Editing a minibinder against a WYL domain protein

The surface this binder covers is built mostly from strands and the loops between them, with short helical stretches at the edges. It mixes hydrophobic side chains, exposed backbone and several glutamates, and it belongs to a WYL domain-containing protein from a Gemmatimonadales bacterium.

Target sequence: MPEPRRTPVPLRTPQEMSNGERLVRAILERRAVRLIYQGLPREIEPHMVGLHEAGEPILVAYRTGGYSHSGELPGCRTFITTEIERVEESDAPFPRARSDFTDQFYSMLEIFAKV

The starting binder is a helical protein of 94 residues: MSDRELRERARRIRERRSGEFERYSRAFLETGRLPEPSGETSFRIRRAIISYLRILLQDDEPLERTFPELAAGFDPSSGRFERELERLARELEQ

Predicted complex (target, then binder):
Amino acid sequence: MPEPRRTPVPLRTPQEMSNGERLVRAILERRAVRLIYQGLPREIEPHMVGLHEAGEPILVAYRTGGYSHSGELPGCRTFITTEIERVEESDAPFPRARSDFTDQFYSMLEIFAKV
Amino acid sequence: MSDRELRERARRIRERRSGEFERYSRAFLETGRLPEPSGETSFRIRRAIISYLRILLQDDEPLERTFPELAAGFDPSSGRFERELERLARELEQ
């Protein structure tokens, strides 16, 4: 073997990806996901993930189903990303940003990904 | 970015937040009005406060966590805060 000490740097496996990393991938692939948030399921189309100028890590997503405190569905909602318990990835695509998504209303200090 | 890295970055930003950011947010939650900006308060900070208030008031849990003393007095059915936030949000178009 020509390389006696070529050990590849371990890449992160799907099991080791953070919730934020899963959301970035889902945004870039335009795939719906299911969140467990505050212990309850939420079906969403993730549109933007980033860091708000107030220091809150925020997911902006179009909520299509699952639990709603207000009972208002569908629509764009925010989730505090570090409070998301689990991101369950889906094969279900969404084709485009929803028309009521407007990124400039969210005052992001940094955008990690957006549709 | 891992969850640990995200939490640490968020913490550093919150530690750098100006007292004006917190003062303006508290004033709105107490009175339903955002103080007029001083000549030194940027429109960027005002926009950030408006969007942050929308995040807090979308879900009661963040409000109770951040301003527990004010959450008990919050009446979401009044529509008062929602109307004022809509007025202030239109300033973001300028």

None of these binders has been made or tested, so every structure and binding effect here is a prediction. Each design adds one edit to the working design, the best so far, and is compared with it.

Problem: What does I50L do in the binder's third helix?

Solution: It gives a much poorer predicted binder, with no reliable docked position. Binder Ile50 has no lasting contact with the target, so the interface offers no explanation. The shape of this side chain may matter to the binder's own fold.

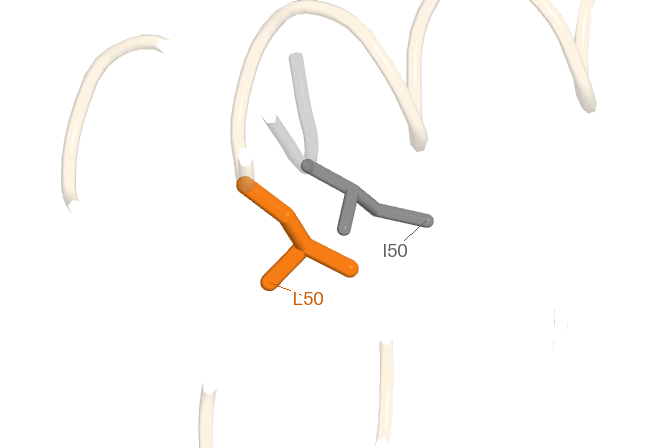
I50L, with no target residue near enough to draw; close-ups show the old side chain in gray, the new in orange and target residues in blue. Dashes in these pictures mark polar contacts in a single prediction; the discussion ignores those that don't recur across predictions.

Problem: How does R65F, an aromatic ring in the fourth helix, fare?

Solution: The result is a much poorer predicted binder. Binder Arg65 forms salt bridges with target Glu56 and Glu83, whereas phenylalanine finds no stable partner. Contacts shift elsewhere too, but the likely cost is the loss of a positive charge beside acidic residues.

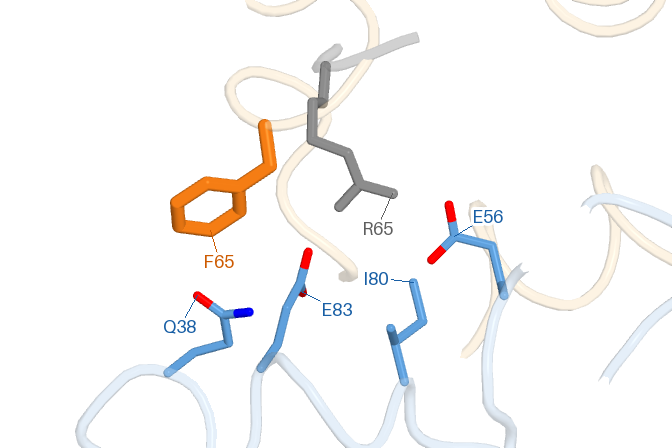
R65F with target Gln38, Glu56, Ile80 and Glu83.

Problem: What about P62I, in the same helix?

Solution: This is a better predicted binder, and it becomes the working design. Isoleucine rests against target Ile80 as proline did, and may suit that hydrophobic neighbor better. Nearby, binder Asp59 gains a hydrogen bond to target Tyr37, and binder Glu61 no longer sits close to the like charge of target Glu83. Those changes could also help, though binder Gln58 stops packing against target Thr78.

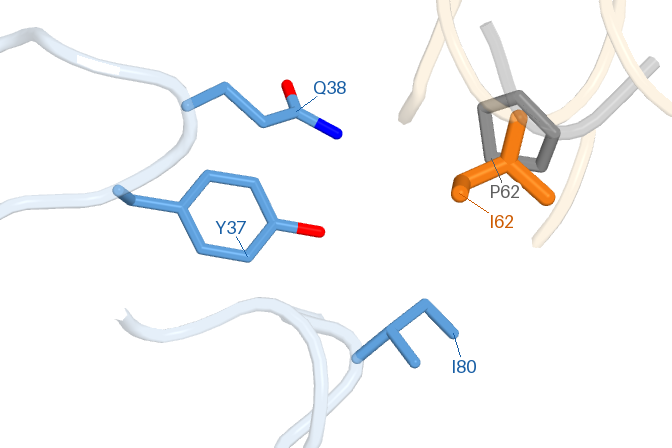
P62I with target Tyr37, Gln38 and Ile80.

Problem: What happens when I13D puts an acid in the first helix?

Solution: The design is a much poorer predicted binder and has no convincing placement on the target. Binder Ile13 nestles against target Leu51, Gly55 and Leu109. That patch offers nothing to balance a charge, so burying aspartate there is probably costly.

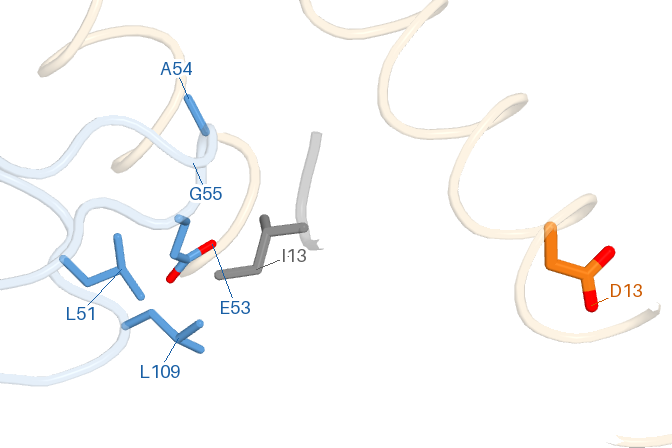
I13D, overlaid on the working design's pose, with target Leu51, Glu53, Ala54, Gly55 and Leu109.

Problem: How does histidine do at position 65, through R65H?

Solution: It makes a much poorer predicted binder. In the working design, binder Arg65 pairs with target Glu83, while histidine only grazes Gln38 and Glu83. Being shorter and mostly neutral, it presumably cannot supply the charge that phenylalanine also lacked.

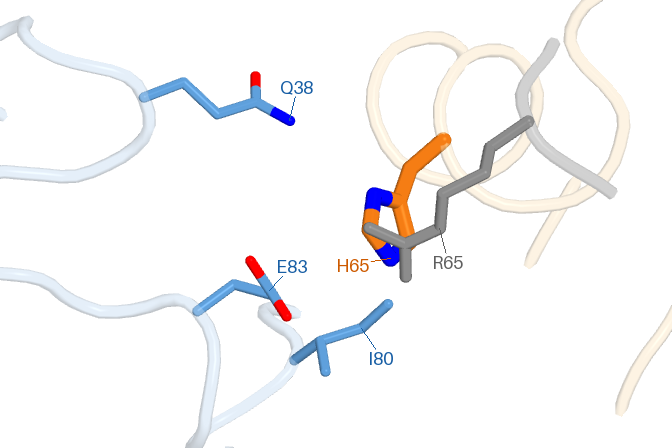
R65H with target Gln38, Ile80 and Glu83.

Problem: What comes of E93Q, near the binder's C-terminus?

Solution: Predicted binding is about the same, and the edit is not kept. Glutamate and glutamine both just brush target Phe105, so the charge here seems to matter little.

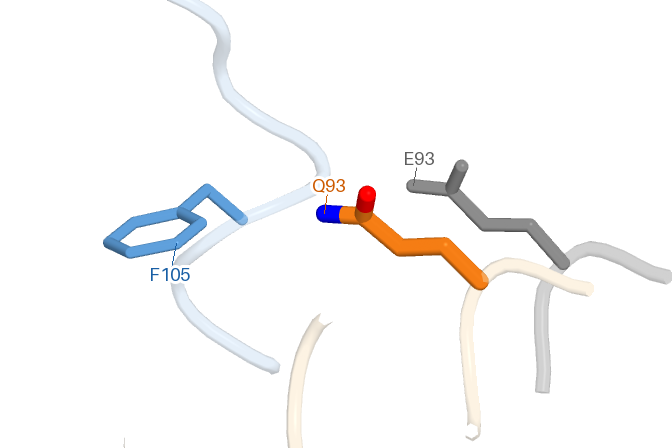
E93Q with target Phe105.

Problem: Where does R7V, in the first helix, leave the design?

Solution: It leaves a poorer predicted binder. Binder Arg7 lies against target Thr82 and hydrogen bonds to its backbone. Valine hardly reaches that residue, and its side chain cannot donate a hydrogen bond. Binder Leu6 loses its hold on Thr82 too, suggesting that this end of the helix loosens.

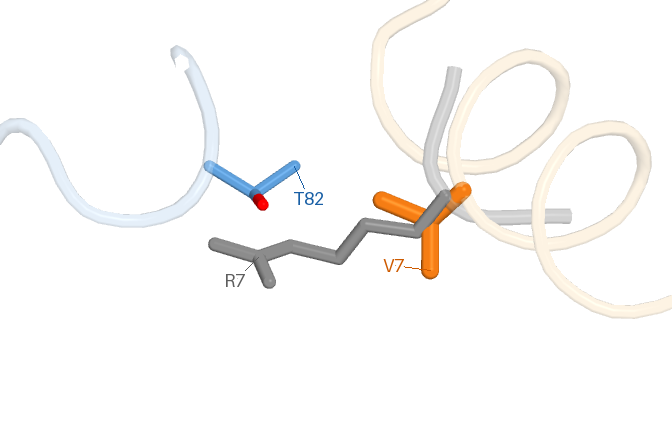
R7V with target Thr82.

Problem: What is the effect of A48I in the third helix?

Solution: A better predicted binder results, and A48I joins P62I in the working design. Binder Ala48 touches target Glu53, and isoleucine extends that contact to Ala54. The larger side chain plausibly fills spare room against this loop. Binder Met1 loses its backbone hydrogen bonds to target Ser18 and Glu21, but the design improves regardless.

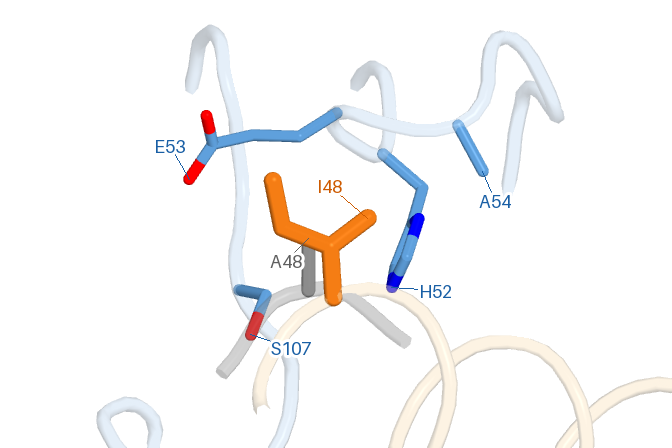
A48I with target His52, Glu53, Ala54 and Ser107.

Problem: How does I50L behave with P62I and A48I in place?

Solution: Once again it is a much poorer predicted binder. Neither isoleucine nor leucine keeps a contact with the target. The repeat fits a structural role inside the binder, although the contacts cannot establish one.

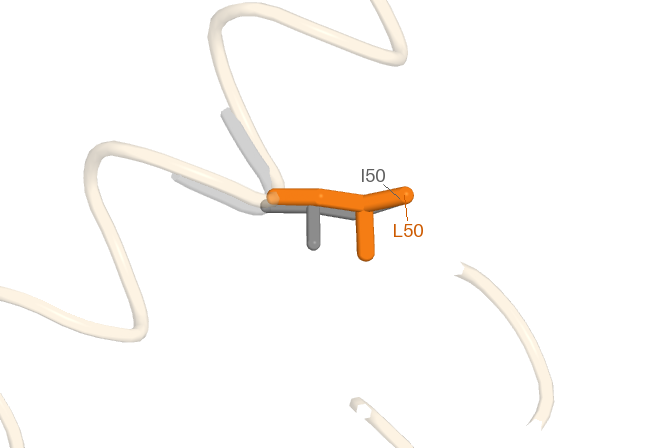
I50L, with no target residue close enough to be drawn.

Problem: What follows from R9A in the first helix?

Solution: The edit yields a much poorer predicted binder. Binder Arg9 lays its chain against target Leu51 and forms a salt bridge with Glu110. Alanine keeps only a faint touch on Leu51. Packing and charge disappear together, and either loss may contribute.

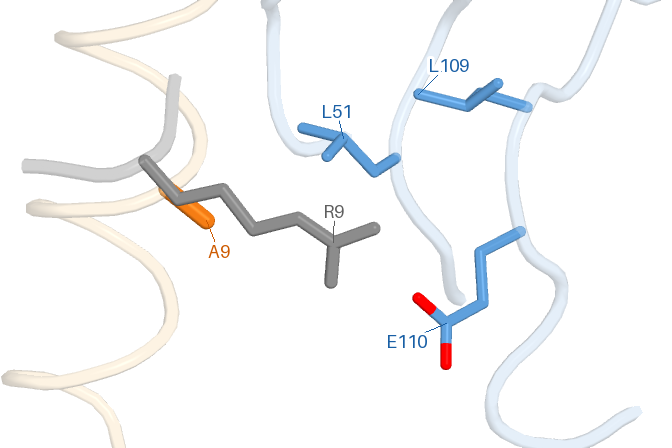
R9A with target Leu51, Leu109 and Glu110.

Problem: What does R44P do in the third helix?

Solution: The design is neither a better nor a poorer predicted binder, and the working design stands. Binder Arg44 has a salt bridge with target Glu53, and proline makes no lasting contact. Perhaps that pair is exposed enough for water to replace it at little cost.

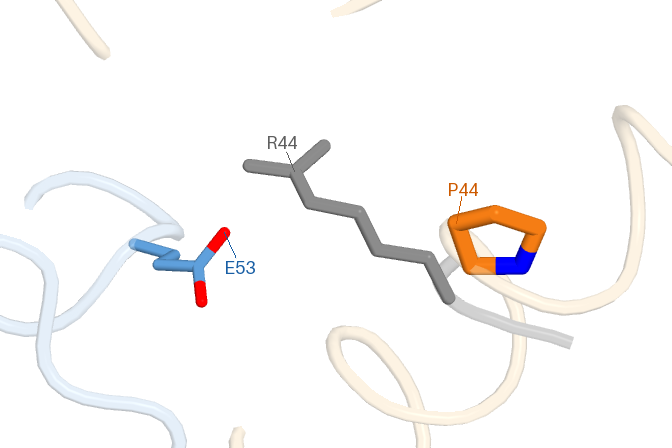
R44P with target Glu53.

Problem: How does the isomer swap I55L, in the third helix, turn out?

Solution: It is a poorer predicted binder. Binder Ile55 fits against target His52, Ile58 and Thr78, and leucine keeps Ile58 and Thr78 but loses His52. The side chains are equal in size, so the position of the branch probably determines the fit.

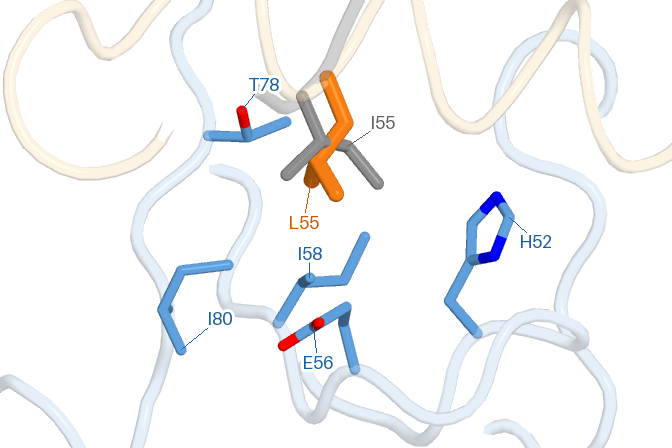
I55L with target His52, Glu56, Ile58, Thr78 and Ile80.

Problem: And R54V, one residue earlier?

Solution: This too gives a poorer predicted binder. Binder Arg54 only skims target Phe105, whereas valine packs against it, and binder Ser51 gains a hydrogen bond to target Ser107. These added contacts do not explain the decline. Valine's weak preference for helices is one possible cause.

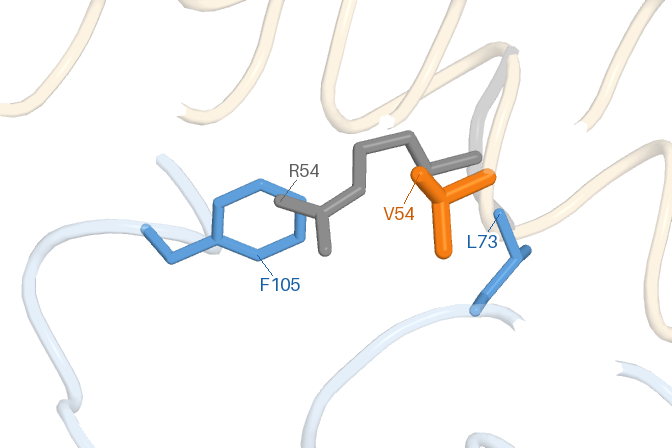
R54V with target Leu73 and Phe105.

Problem: What does R65H do now that the binder carries Ile48?

Solution: It remains a much poorer predicted binder. The salt bridge to target Glu83 goes, histidine holds on to nothing, and binder Gln58 stops packing against target Arg77. Every replacement tried here points to a need for a long, positive side chain.

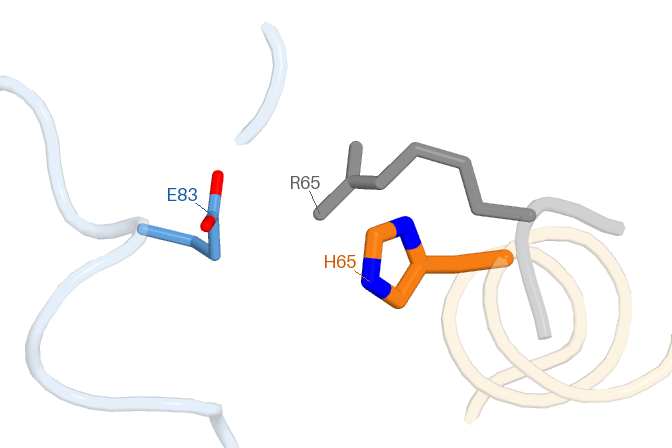
R65H with target Glu83.

Problem: How does Q58H play out toward the end of the third helix?

Solution: Out comes a poorer predicted binder. Binder Gln58 leans on target Arg77 and hydrogen bonds to both the backbone and the side chain of Thr78. Histidine makes only glancing contact with Cys76, Arg77 and Thr78. Its rigid ring apparently cannot place polar atoms where the flexible amide does.

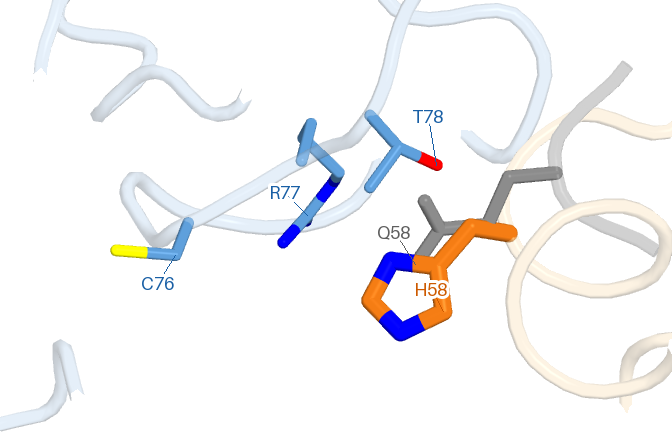
Q58H with target Cys76, Arg77 and Thr78.

Problem: What happens with A10I, a larger side chain in the first helix?

Solution: The design becomes a poorer predicted binder. Binder Ala10 sits lightly against target Leu51, Gly55 and Pro57. Isoleucine packs against Pro57, but binder Leu6 loses that same partner and binder Arg7 lets go of target Thr82. New contacts elsewhere, including a salt bridge from binder Arg14 to target Glu56, do not compensate. The bulk seems to nudge the helix out of place.

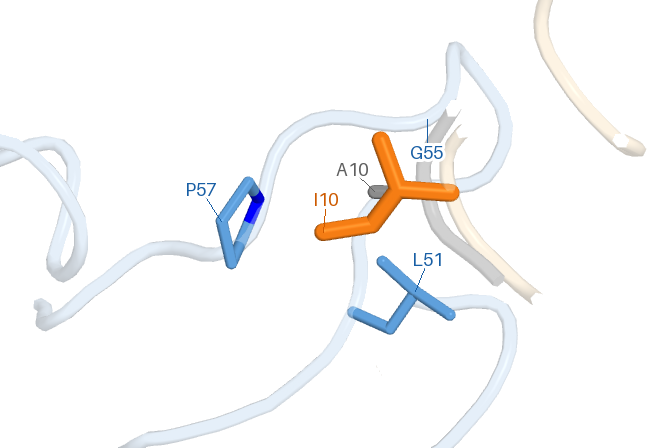
A10I with target Leu51, Gly55 and Pro57.

Problem: What does the polar edit I55Q do?

Solution: It produces a much poorer predicted binder, whose position on the target is uncertain. An amide replaces the hydrocarbon that met target His52, Ile58 and Thr78. Leucine cost less, which suggests that this site needs hydrophobic character first and isoleucine's shape second.

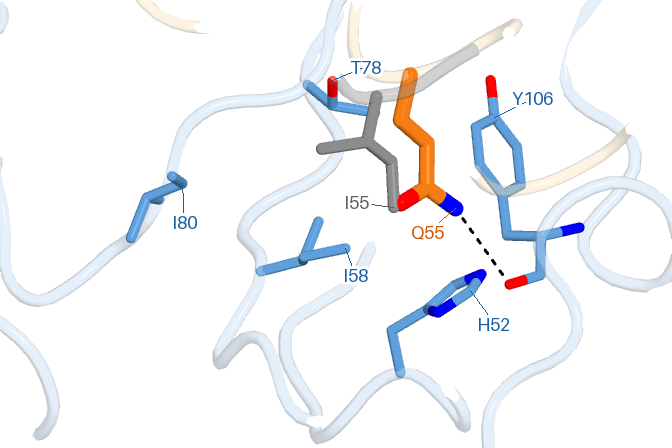
I55Q with target His52, Ile58, Thr78, Ile80 and Tyr106.

Problem: How does leucine fare at position 10, as A10L?

Solution: A much poorer predicted binder emerges, with no dependable docking. As with isoleucine, the likely trouble is crowding where alanine lies close to target Leu51, Gly55 and Pro57.

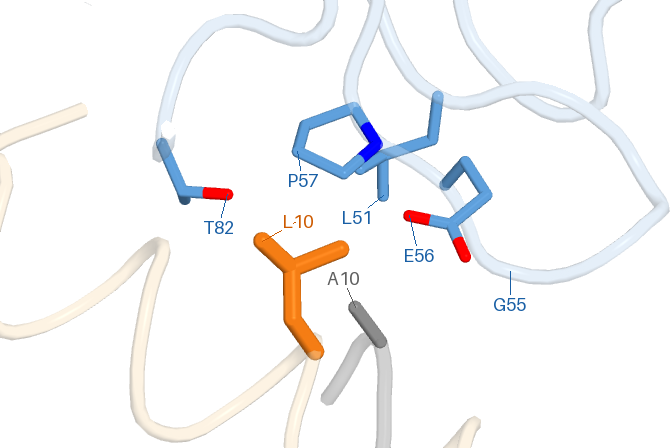
A10L with target Leu51, Gly55, Glu56, Pro57 and Thr82.

Problem: What is the effect of F21A in the second helix?

Solution: It is a much poorer predicted binder. The ring of binder Phe21 covers target Ala54, and alanine makes no lasting contact. The ring may also brace the binder's own helices, so the loss could go beyond the interface.

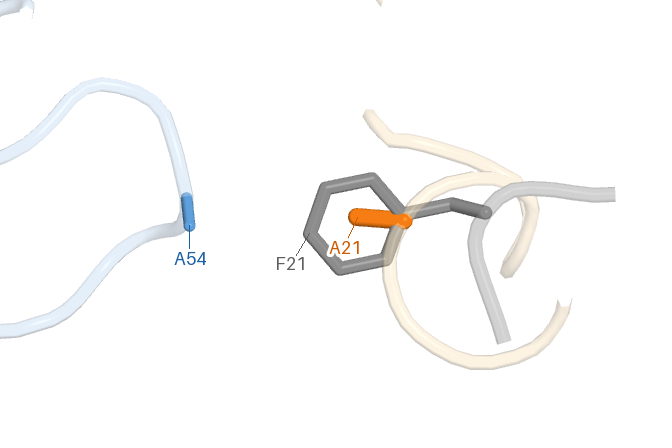
F21A with target Ala54.

The best design carries A48I/P62I. It is a much better predicted binder than the start, and its interface is modelled with confidence.

Final sequence: MSDRELRERARRIRERRSGEFERYSRAFLETGRLPEPSGETSFRIRRIIISYLRILLQDDEILERTFPELAAGFDPSSGRFERELERLARELEQ

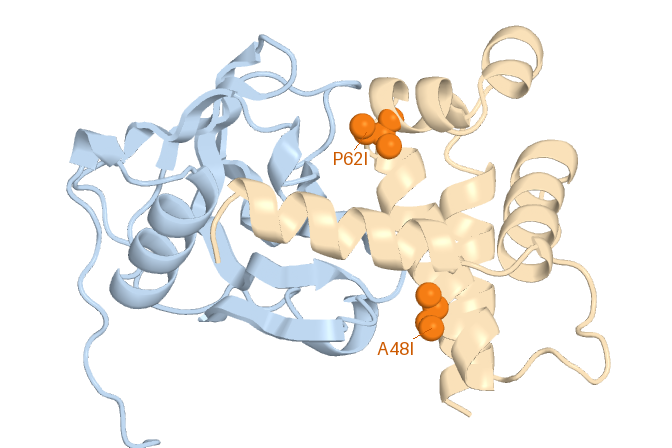
The final complex, with the target in pale blue, the binder in pale orange and the side chains that differ from the start as orange spheres.

The predictions favor close hydrophobic packing around the target's segment from Leu51 to Ile58. On the binder, that means Ile13 against Leu51 and Gly55, Phe21 over Ala54, Ile48 along Glu53 and Ala54, and Ile55 against His52, Ile58 and Thr78. Binder position 62 favors isoleucine over proline beside target Ile80, while position 10 does best as a small alanine.

Around this packing, the models favor long polar side chains: binder Arg9 for target Glu110, Arg65 for Glu83, Arg7 for the backbone of Thr82, and Gln58 for Thr78. Binder positions 44 and 93 tolerate the edits tried. The changes predicted to be worth avoiding are a charged or polar group at binder positions 13 or 55, bulk at 10, loss of the ring at 21, and shorter or uncharged replacements for the arginines at 7, 9 and 65. The predictions also favor keeping binder Ile50 and Arg54, even though they make little or no contact with the target.